# Designing a helical minibinder against a DUF4259 protein

An acidic surface with a greasy patch poses an awkward chemical problem. Its carboxylates are comfortable in water and need compensation if a binder covers them, while its apolar side chains need close packing. The site considered here, on a DUF4259 domain-containing protein from Chlorobiales, was of this mixed kind and lay mostly on helices.

Target sequence: MGIWGSDIFENDAAAAAKAIFDDALSEGLSVADATKRVREELDAIAQDESVAAVIHIALAALQLENKSLQPDIKSEVINIIKSGKSLSHWADLGEVNLTQRKQVLSVLGASLSA

Starting 73-residue minibinder: VSESEREEERIYRLAILLIALRRFRRRYRRYIRNQARAGDDSPEARAARERSERNFRESLRPLLRAIREVLEA

Folding the sequences together gives this model.
Amino acid sequence: MGIWGSDIFENDAAAAAKAIFDDALSEGLSVADATKRVREELDAIAQDESVAAVIHIALAALQLENKSLQPDIKSEVINIIKSGKSLSHWADLGEVNLTQRKQVLSVLGASLSA
Amino acid sequence: VSESEREEERIYRLAILLIALRRFRRRYRRYIRNQARAGDDSPEARAARERSERNFRESLRPLLRAIREVLEA
């Protein structure tokens, strides 16, 4: 997985999710249908559980930005943040990257719970 | 790194490339459609041509990055 930073969309899986989601909205799809489109198009890479976790984090952020956070996405991503399931990719880059990613996800988790 | 892990990385990079290519193709089609209306110089048509051109150009960099990632695998 390509990573160029610790922010939510600074990796290629999350960037792909954003691109598909934004294109779906521009086609007139609802937030719910845009989310479904992302899951369908990224299914092949989502077979890796840690990549799937990154995609779900991205979907929660996208839904929140569009003021349409779905309860199932919210619950799943809160559990992903608590478990640290997605963090291995940043841990492999080093302690600075891991700490920065944890900070980003802590902020997202607070926003999801608000 | 095992051969299985290298193969999985190649498959992943190819999937990212296919996604970037699909987006590029969609934006190219919109760009060409708006250029076919170049005789219409209304403000709305001009704005649509400019917007589609910008969106098409912006789709190129992610595609080029995805190609480079595949070639480096």
């Amino acid at each position: 997985m390509g990573i160029w930073g610790s922010d939510i969309f600074e990796n290629d899986a999350a960037a792909a999710a954003k691109a598909i989601f934004d294109d779906a909205l521009s086609e007139g799809l609802s937030v719910a249908d845009a989310t479904k489109r992302v899951r369908e198009e990224l299914d092949a890479i989502a077979q890796d559980e840690s990549v799937a976790a990154v995609i779900h984090i991205a979907l929660a952020a996208l839904q929140l930005e569009n003021k349409s956070l779905q309860p199932d996405i919210k619950s799943e991503v809160i559990n992903i943040i608590k478990s640290g399931k997605s963090l291995s990719h940043w841990a492999d880059l080093g302690e600075v990257n891991l700490t920065q990613r944890k900070q980003v996800l802590s902020v997202l988790g607070a926003s999801l719970s608000a | 790194v095992s051969e299985s892990e290298r193969e999985e990385e190649r498959i992943y990079r190819l999937a990212i490339l296919l996604i970037a290519l699909r987006r590029f193709r969609r934006r190219y089609r919109r760009y060409i459609r708006n250029q076919a209306r170049a005789g219409d110089d209304s403000p709305e048509a001009r704005a649509a041509r400019e917007r589609s051109e910008r969106n098409f150009r912006e789709s190129l960099r992610p595609l080029l990055r995805a190609i480079r990632e595949v070639l480096e695998a």

All the structures and outcomes below were predicted by computation, and none came from an experiment.

The starting binder made most of its contacts through helix 1. Its Tyr12, Ile16 and Ile19 lay against a region that included the target's Met1, Asp12, Leu42 and Ile45. Farther along, its Arg22, Arg23, Arg26, Arg27 and Arg30 formed salt bridges with an acidic ridge made of the target's Asp23, Glu27 and Glu41. In each round, a script made one mutation in the baseline, meaning the best design up to that point.

## The edges of the interface

Round 1 introduced p.Arg30Pro, and predicted binding strength was lower than for the baseline. The binder's Arg30 had formed a salt bridge with the target's Glu27, whereas the proline variant could not be docked with confidence. Proline lacks both the charge and the backbone NH that a helix uses for hydrogen bonding, so either the lost bridge or a distorted helix 1 could have been responsible.

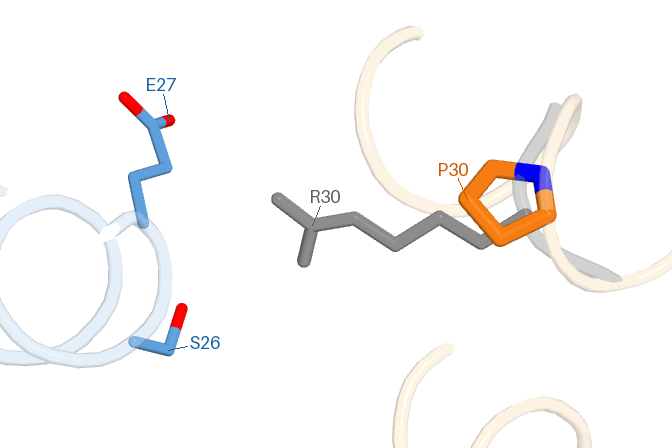
The p.Arg30Pro variant laid onto the earlier design's pose near target Ser26 and Glu27, with the old side chain gray, the new one orange and target residues blue. Only one of the repeated predictions is pictured each time, with dashes for its possible hydrogen bonds; some don't hold up in repeat predictions, and the text doesn't count them.

Round 2 made p.Ser4Gly, and the in silico affinity was on par with the baseline. Neither residue kept a lasting contact with the target. Glycine tends to destabilize helices, but probably mattered little so near the start of the chain.

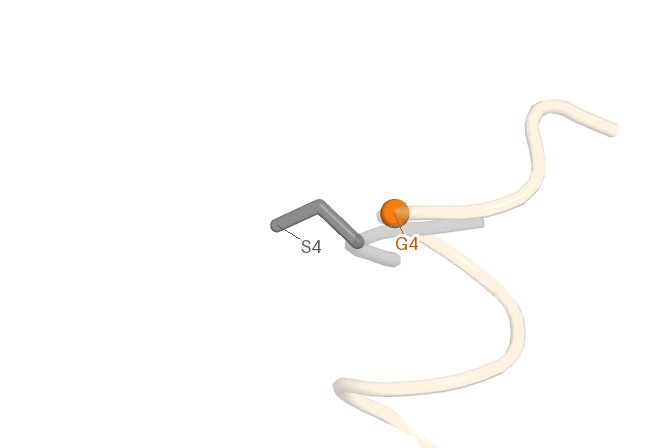
The p.Ser4Gly site, with no target residue close enough to draw.

With p.Arg65Met in round 3, the binder was modelled as binding about equally well. Arg65, on binder helix 2, had rested against the target's Trp4, and methionine did not maintain that contact. Arginine often pairs favorably with aromatic rings, but this pairing apparently contributed little.

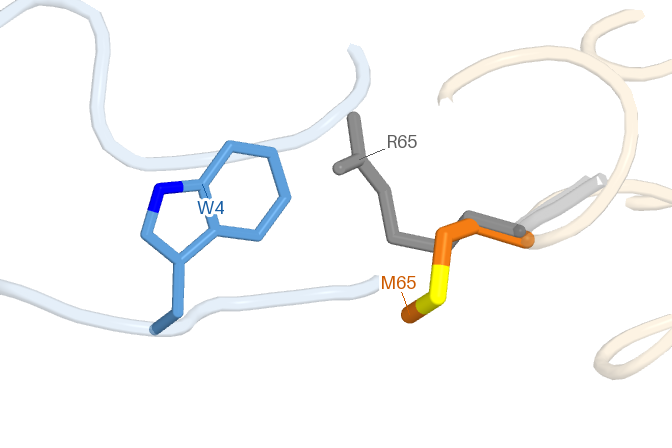
The p.Arg65Met site beside target Trp4.

## Helix 1 along the apolar patch and acidic ridge

In round 4, with p.Ile16Met, predicted recognition of the target was far better. The binder's Ile16 had packed against the target's Asp12 alone, while methionine also reached the target's Ile45. Its longer, unbranched side chain plausibly filled space that isoleucine could not.

The neighbors shifted too. Binder Ile19 exchanged target Ile20 for Ile45, and binder Arg22 went from a salt bridge with target Glu41 to simple packing. Binder Arg26 left target Asp23 and came near the like-charged target Arg37. The gain may therefore have reflected a reseating of the whole helix. This variant became the baseline.

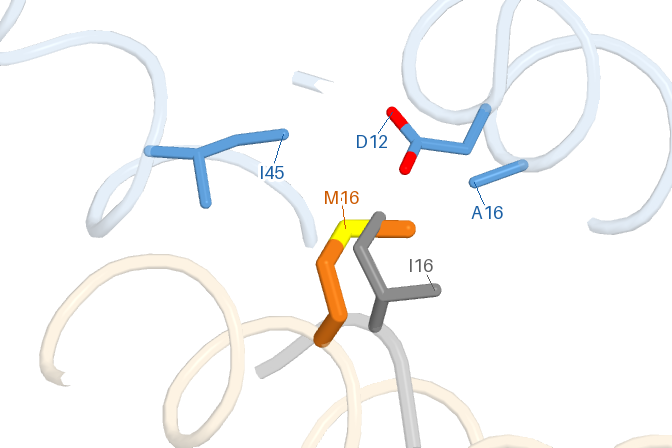
The p.Ile16Met site with target Asp12, Ala16 and Ile45.

Round 5 brought p.Arg10His, which was expected to leave affinity intact. Although on helix 1, this binder position had no persistent contact with the target in either form, so the change in charge probably went unfelt.

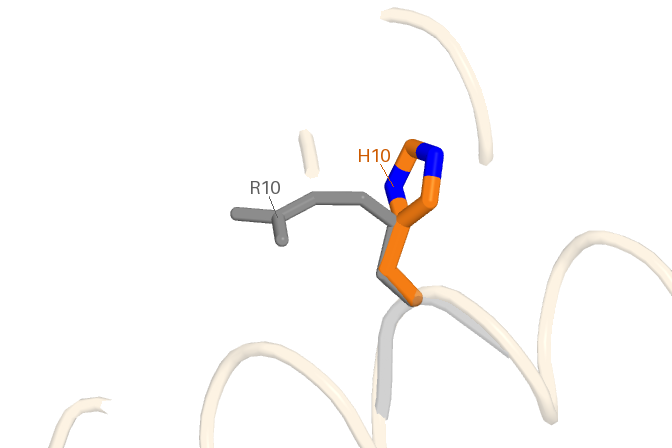
The p.Arg10His site, with no target residue within drawing range.

Once p.Tyr12Trp was made in round 6, the binder was predicted to grip more loosely than the baseline. Its tyrosine had packed against the target's Met1, Asp12 and Ile45 and hydrogen-bonded to that aspartate. Tryptophan kept target Met1 and Ile45 and reached Val51, but lost all contact with Asp12. Binder Arg22 also came off target Glu41. The larger ring system may have been unable to sit where tyrosine had.

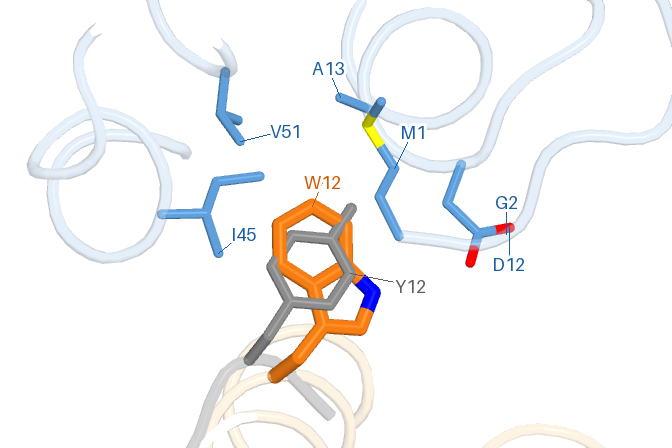
The p.Tyr12Trp site among target Met1, Asp12, Ile45 and Val51.

For p.Arg26Trp, in round 7, computed binding strength fell below the baseline's. The binder's Arg26 had been forming salt bridges with the target's Glu27 and Glu41, despite the nearby target Arg37. Tryptophan packed against target Glu27 and Arg37 and hydrogen-bonded to the glutamate, while binder Arg22 again lost its hold on target Glu41. Removing a like-charge encounter apparently did not repay the loss of the salt bridges.

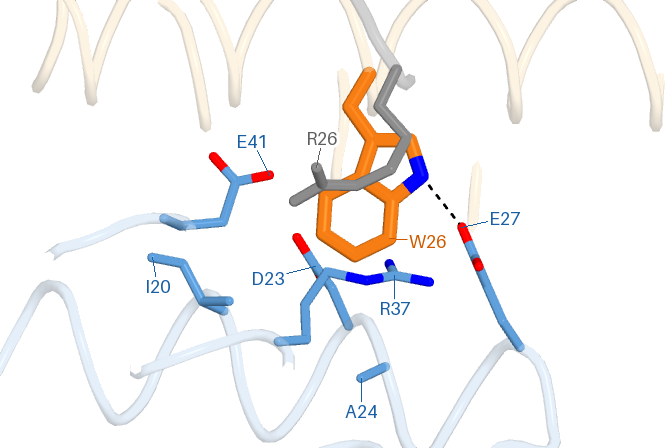
The p.Arg26Trp site with target Glu27, Arg37 and Glu41.

Round 8 introduced p.Arg27Gln, and affinity in silico improved greatly over the baseline. The binder's Arg27 had formed a salt bridge with the target's Asp23. Glutamine hydrogen-bonded to both Asp23 and Glu27 of the target, and Asn55 on binder helix 2 gained a hydrogen bond to target Ser26. A shorter, neutral amide may have fitted these carboxylates better while easing the crowding of positive charges on helix 1. The new baseline carried p.Ile16Met/p.Arg27Gln.

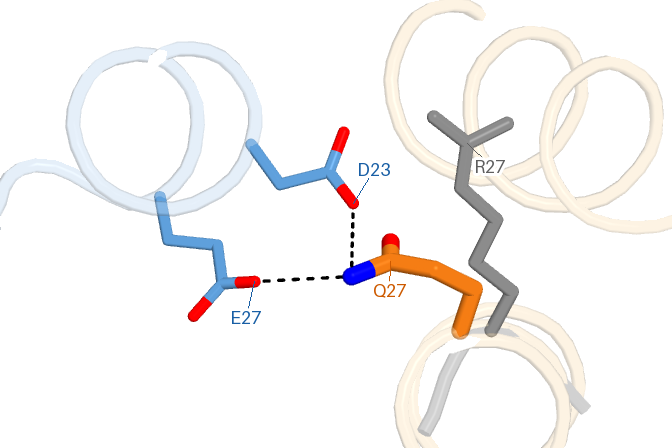
The p.Arg27Gln site facing target Asp23 and Glu27.

With p.Glu9Arg in round 9, predicted binding stayed about the same. The binder's Glu9 had only grazed the target's Met1, and arginine found no regular partner. Reversing a charge at this fringe position seemed to achieve nothing, even against an acidic target.

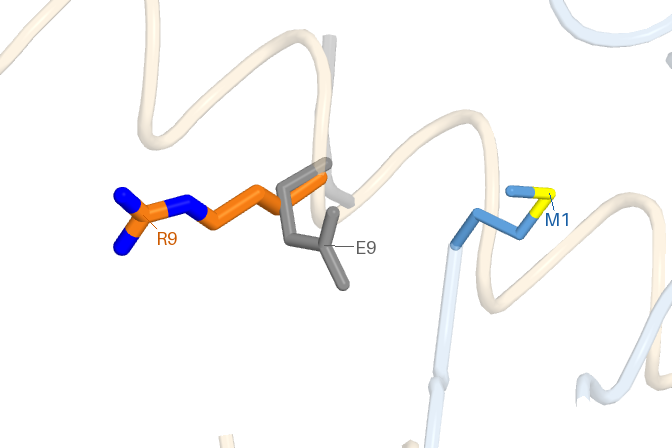
The p.Glu9Arg site near target Met1.

In round 10, with p.Gln27Lys, modelled recognition was poorer. Lysine restored a salt bridge to the target's Asp23, but gave up glutamine's hydrogen bond to target Glu27. The bond from binder Asn55 to target Ser26 also vanished, and a new one from binder Glu9 to the backbone of target Met1 did not compensate. Both lysine and arginine had thus fared worse than glutamine, suggesting that hydrogen-bond geometry mattered more here than charge.

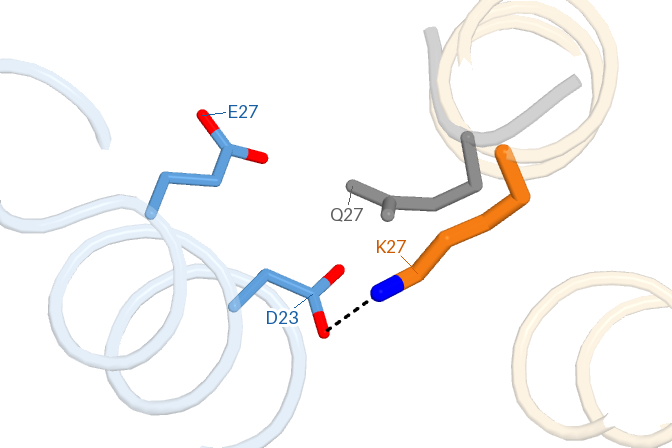
The p.Gln27Lys site facing target Asp23 and Glu27.

## The apolar patch and outlying positions

Round 11 made p.Ile19Lys, which was expected to lower affinity sharply. The binder's Ile19 had nestled against the target's Leu42 and Ile45, and with lysine no reliable binding arrangement emerged. The likely cause was the cost of stripping water from a charged amine and placing it against hydrocarbon.

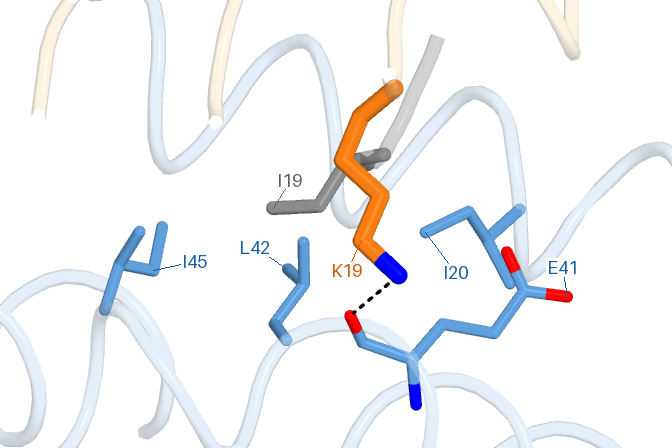
The p.Ile19Lys site with target Ile20, Glu41, Leu42 and Ile45.

After p.Glu9Phe in round 12, the binder was predicted to hold on about as tightly as the baseline. Phenylalanine did not preserve even glutamate's glancing contact with target Met1. A salt bridge appeared between binder Arg13 and target Asp12, without evident benefit. Acidic, basic and aromatic residues had now all been tolerated at binder position 9.

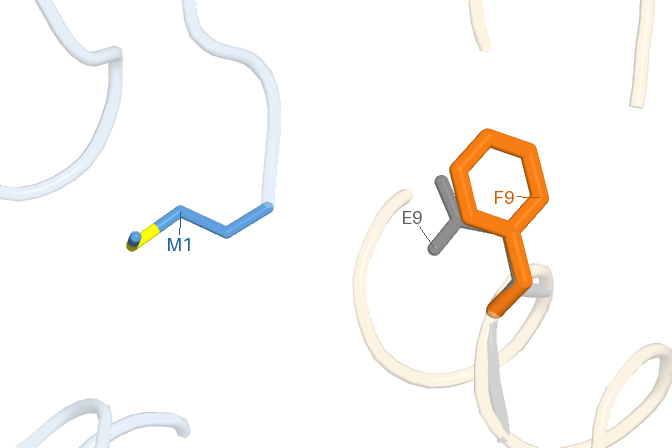
The p.Glu9Phe site near target Met1.

Round 13 tested p.Arg22Lys, and computed binding strength was level with the baseline. The binder's Arg22 had leaned on the target's Glu41, while lysine made no sustained contact. That packing therefore seemed dispensable, and its loss was an unlikely explanation for the declines in rounds 6 and 7.

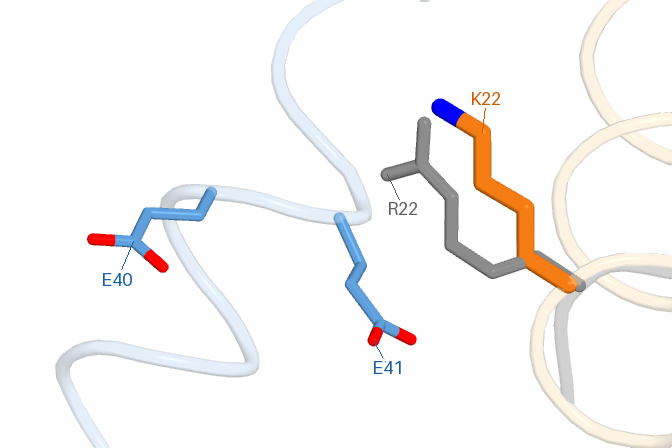
The p.Arg22Lys site beside target Glu40 and Glu41.

With p.Tyr12Ala in round 14, affinity in silico declined steeply. In this baseline, the binder's Tyr12 packed against the target's Met1, Asp12, Ile45 and Val51 and hydrogen-bonded to the aspartate. Alanine's methyl group retained none of these contacts. Because ring and hydroxyl were removed together, this round alone could not separate their contributions.

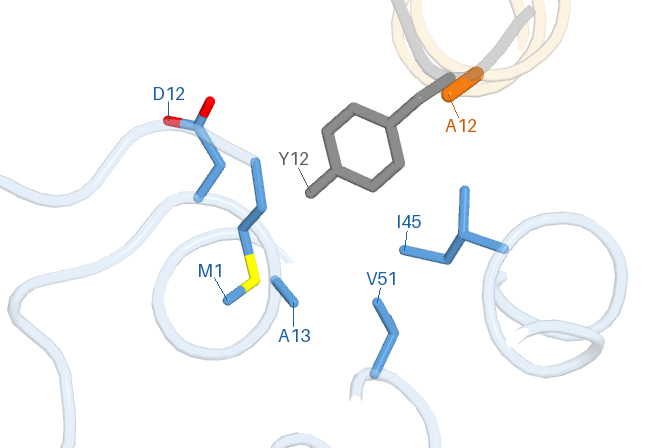
The p.Tyr12Ala site among target Met1, Asp12, Ile45 and Val51.

With p.Tyr12Phe in round 15, the binder was modelled as binding much as before. Phenylalanine still packed against the target's Met1, Asp12 and Ile45, but lacked the hydrogen bond and the contact with target Val51. Binder Glu9 picked up a hydrogen bond to the backbone of target Met1. Set beside alanine, this result suggested that the ring supplied most of tyrosine's value.

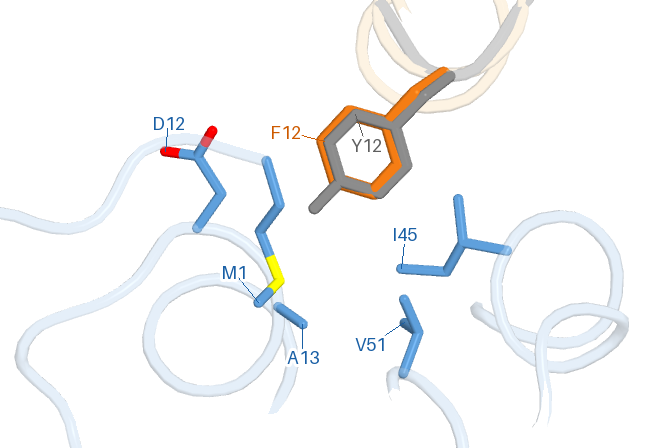
The p.Tyr12Phe site with target Met1, Asp12, Ile45 and Val51.

In round 16, with p.Ala38Glu, predicted recognition was intact. This position lay in a binder loop, and neither side chain engaged the target. The added negative charge was presumably too distant to be repelled by the acidic ridge.

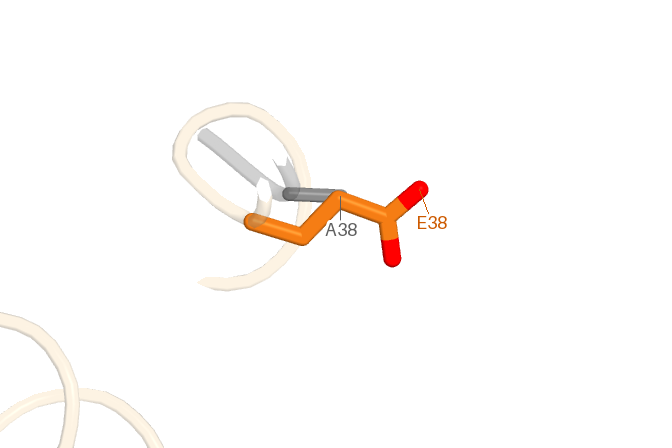
The p.Ala38Glu site, with no target residue near enough to show.

Round 17 introduced p.Tyr12His, which was expected to leave affinity about unchanged. Histidine packed against the target's Met1, Asp12 and Ile45 and kept a hydrogen bond to the aspartate, though it missed target Val51. Elsewhere, binder Glu9 bonded to the backbone of target Met1, binder Arg22 left target Glu41, and binder Glu69 no longer sat near the like-charged target Asp12. Tyrosine, phenylalanine and histidine all offered a single ring that packed against that aspartate, a plausible reason why they outperformed alanine and tryptophan.

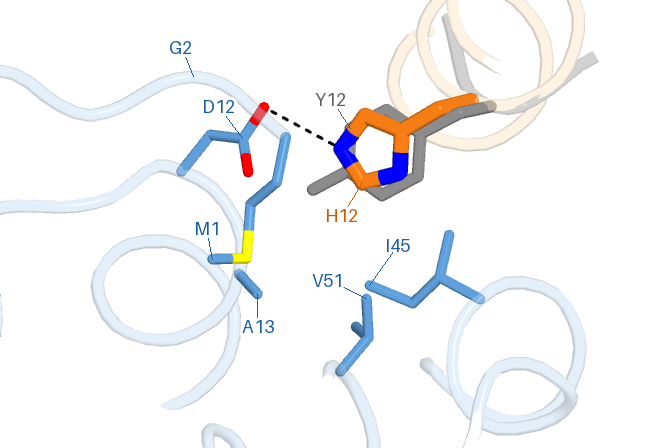
The p.Tyr12His site among target Met1, Asp12, Ile45 and Val51.

## The acidic ridge

Once p.Arg26Gln was made in round 18, the predicted grip was far looser than the baseline's. The binder's Arg26 had lain against the target's Arg37 and formed a salt bridge with target Glu41. Glutamine merely brushed target Asp23 and Glu27.

The disturbance spread along helix 1. Binder Arg23 lost its salt bridge to target Asp23, instead hydrogen-bonding to the backbone of target Ala19 and packing against target Ile20. Binder Gln27 lost its bond to target Glu27, and binder Arg22 left target Glu41, although binder Glu9 gained the backbone bond to target Met1. Like tryptophan, glutamine failed to replace the bridge to Glu41, suggesting that this position needed arginine's reach and charge. The same substitution had thus produced opposite outcomes at adjacent positions.

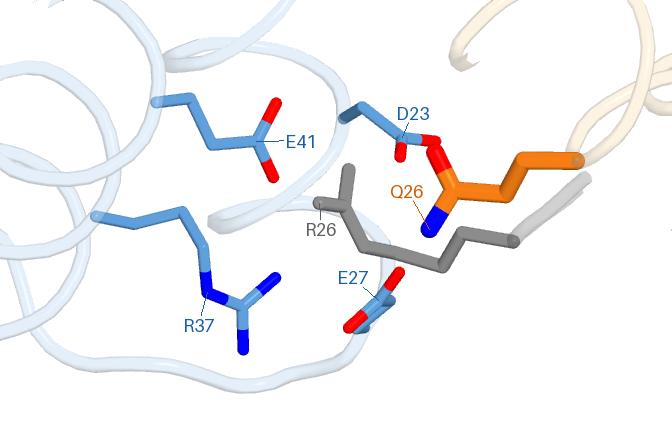
The p.Arg26Gln site with target Asp23, Glu27, Arg37 and Glu41.

## What the target asked of a binder

The best design overall was p.Ile16Met/p.Arg27Gln. It was predicted to bind far better than the starting binder, with a confidently modelled interface.

Final sequence: VSESEREEERIYRLAMLLIALRRFRRQYRRYIRNQARAGDDSPEARAARERSERNFRESLRPLLRAIREVLEA

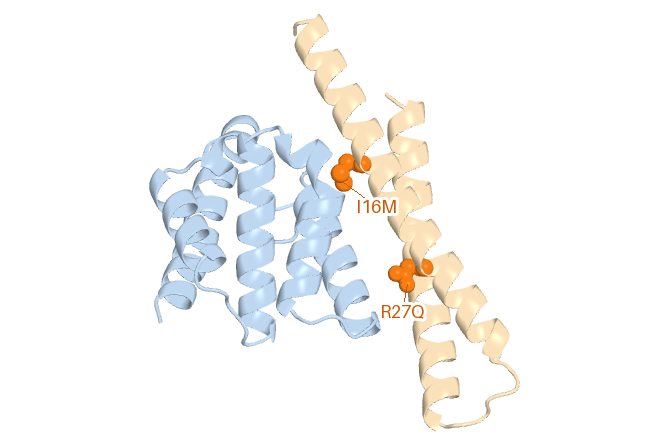
The whole final complex, with the target pale blue, the binder pale orange and the side chains that differ from the start as orange spheres.

On the apolar side, the predictions favored binder positions 12, 16 and 19 converging on the target's Ile45. Position 12 suited a single aromatic ring that also lay against target Asp12, with the hydrogen bond optional. Position 16 did better with the reach of methionine than with isoleucine, and position 19 with hydrophobic isoleucine than with lysine.

Along the acidic ridge, the predictions favored arginine at binder position 26, paired with target Glu41, and glutamine at 27, spanning target Asp23 and Glu27. Binder Arg23 and Asn55 also made polar contacts, but were never mutated. Binder positions 4, 9, 10, 22, 38 and 65 tolerated the substitutions tried, without gain.

The predictions argued against alanine or tryptophan at binder position 12, lysine at 19, a neutral replacement at 26, a positive charge at 27 and proline at 30. They favored close packing on the apolar patch, with positive charge placed selectively along the ridge.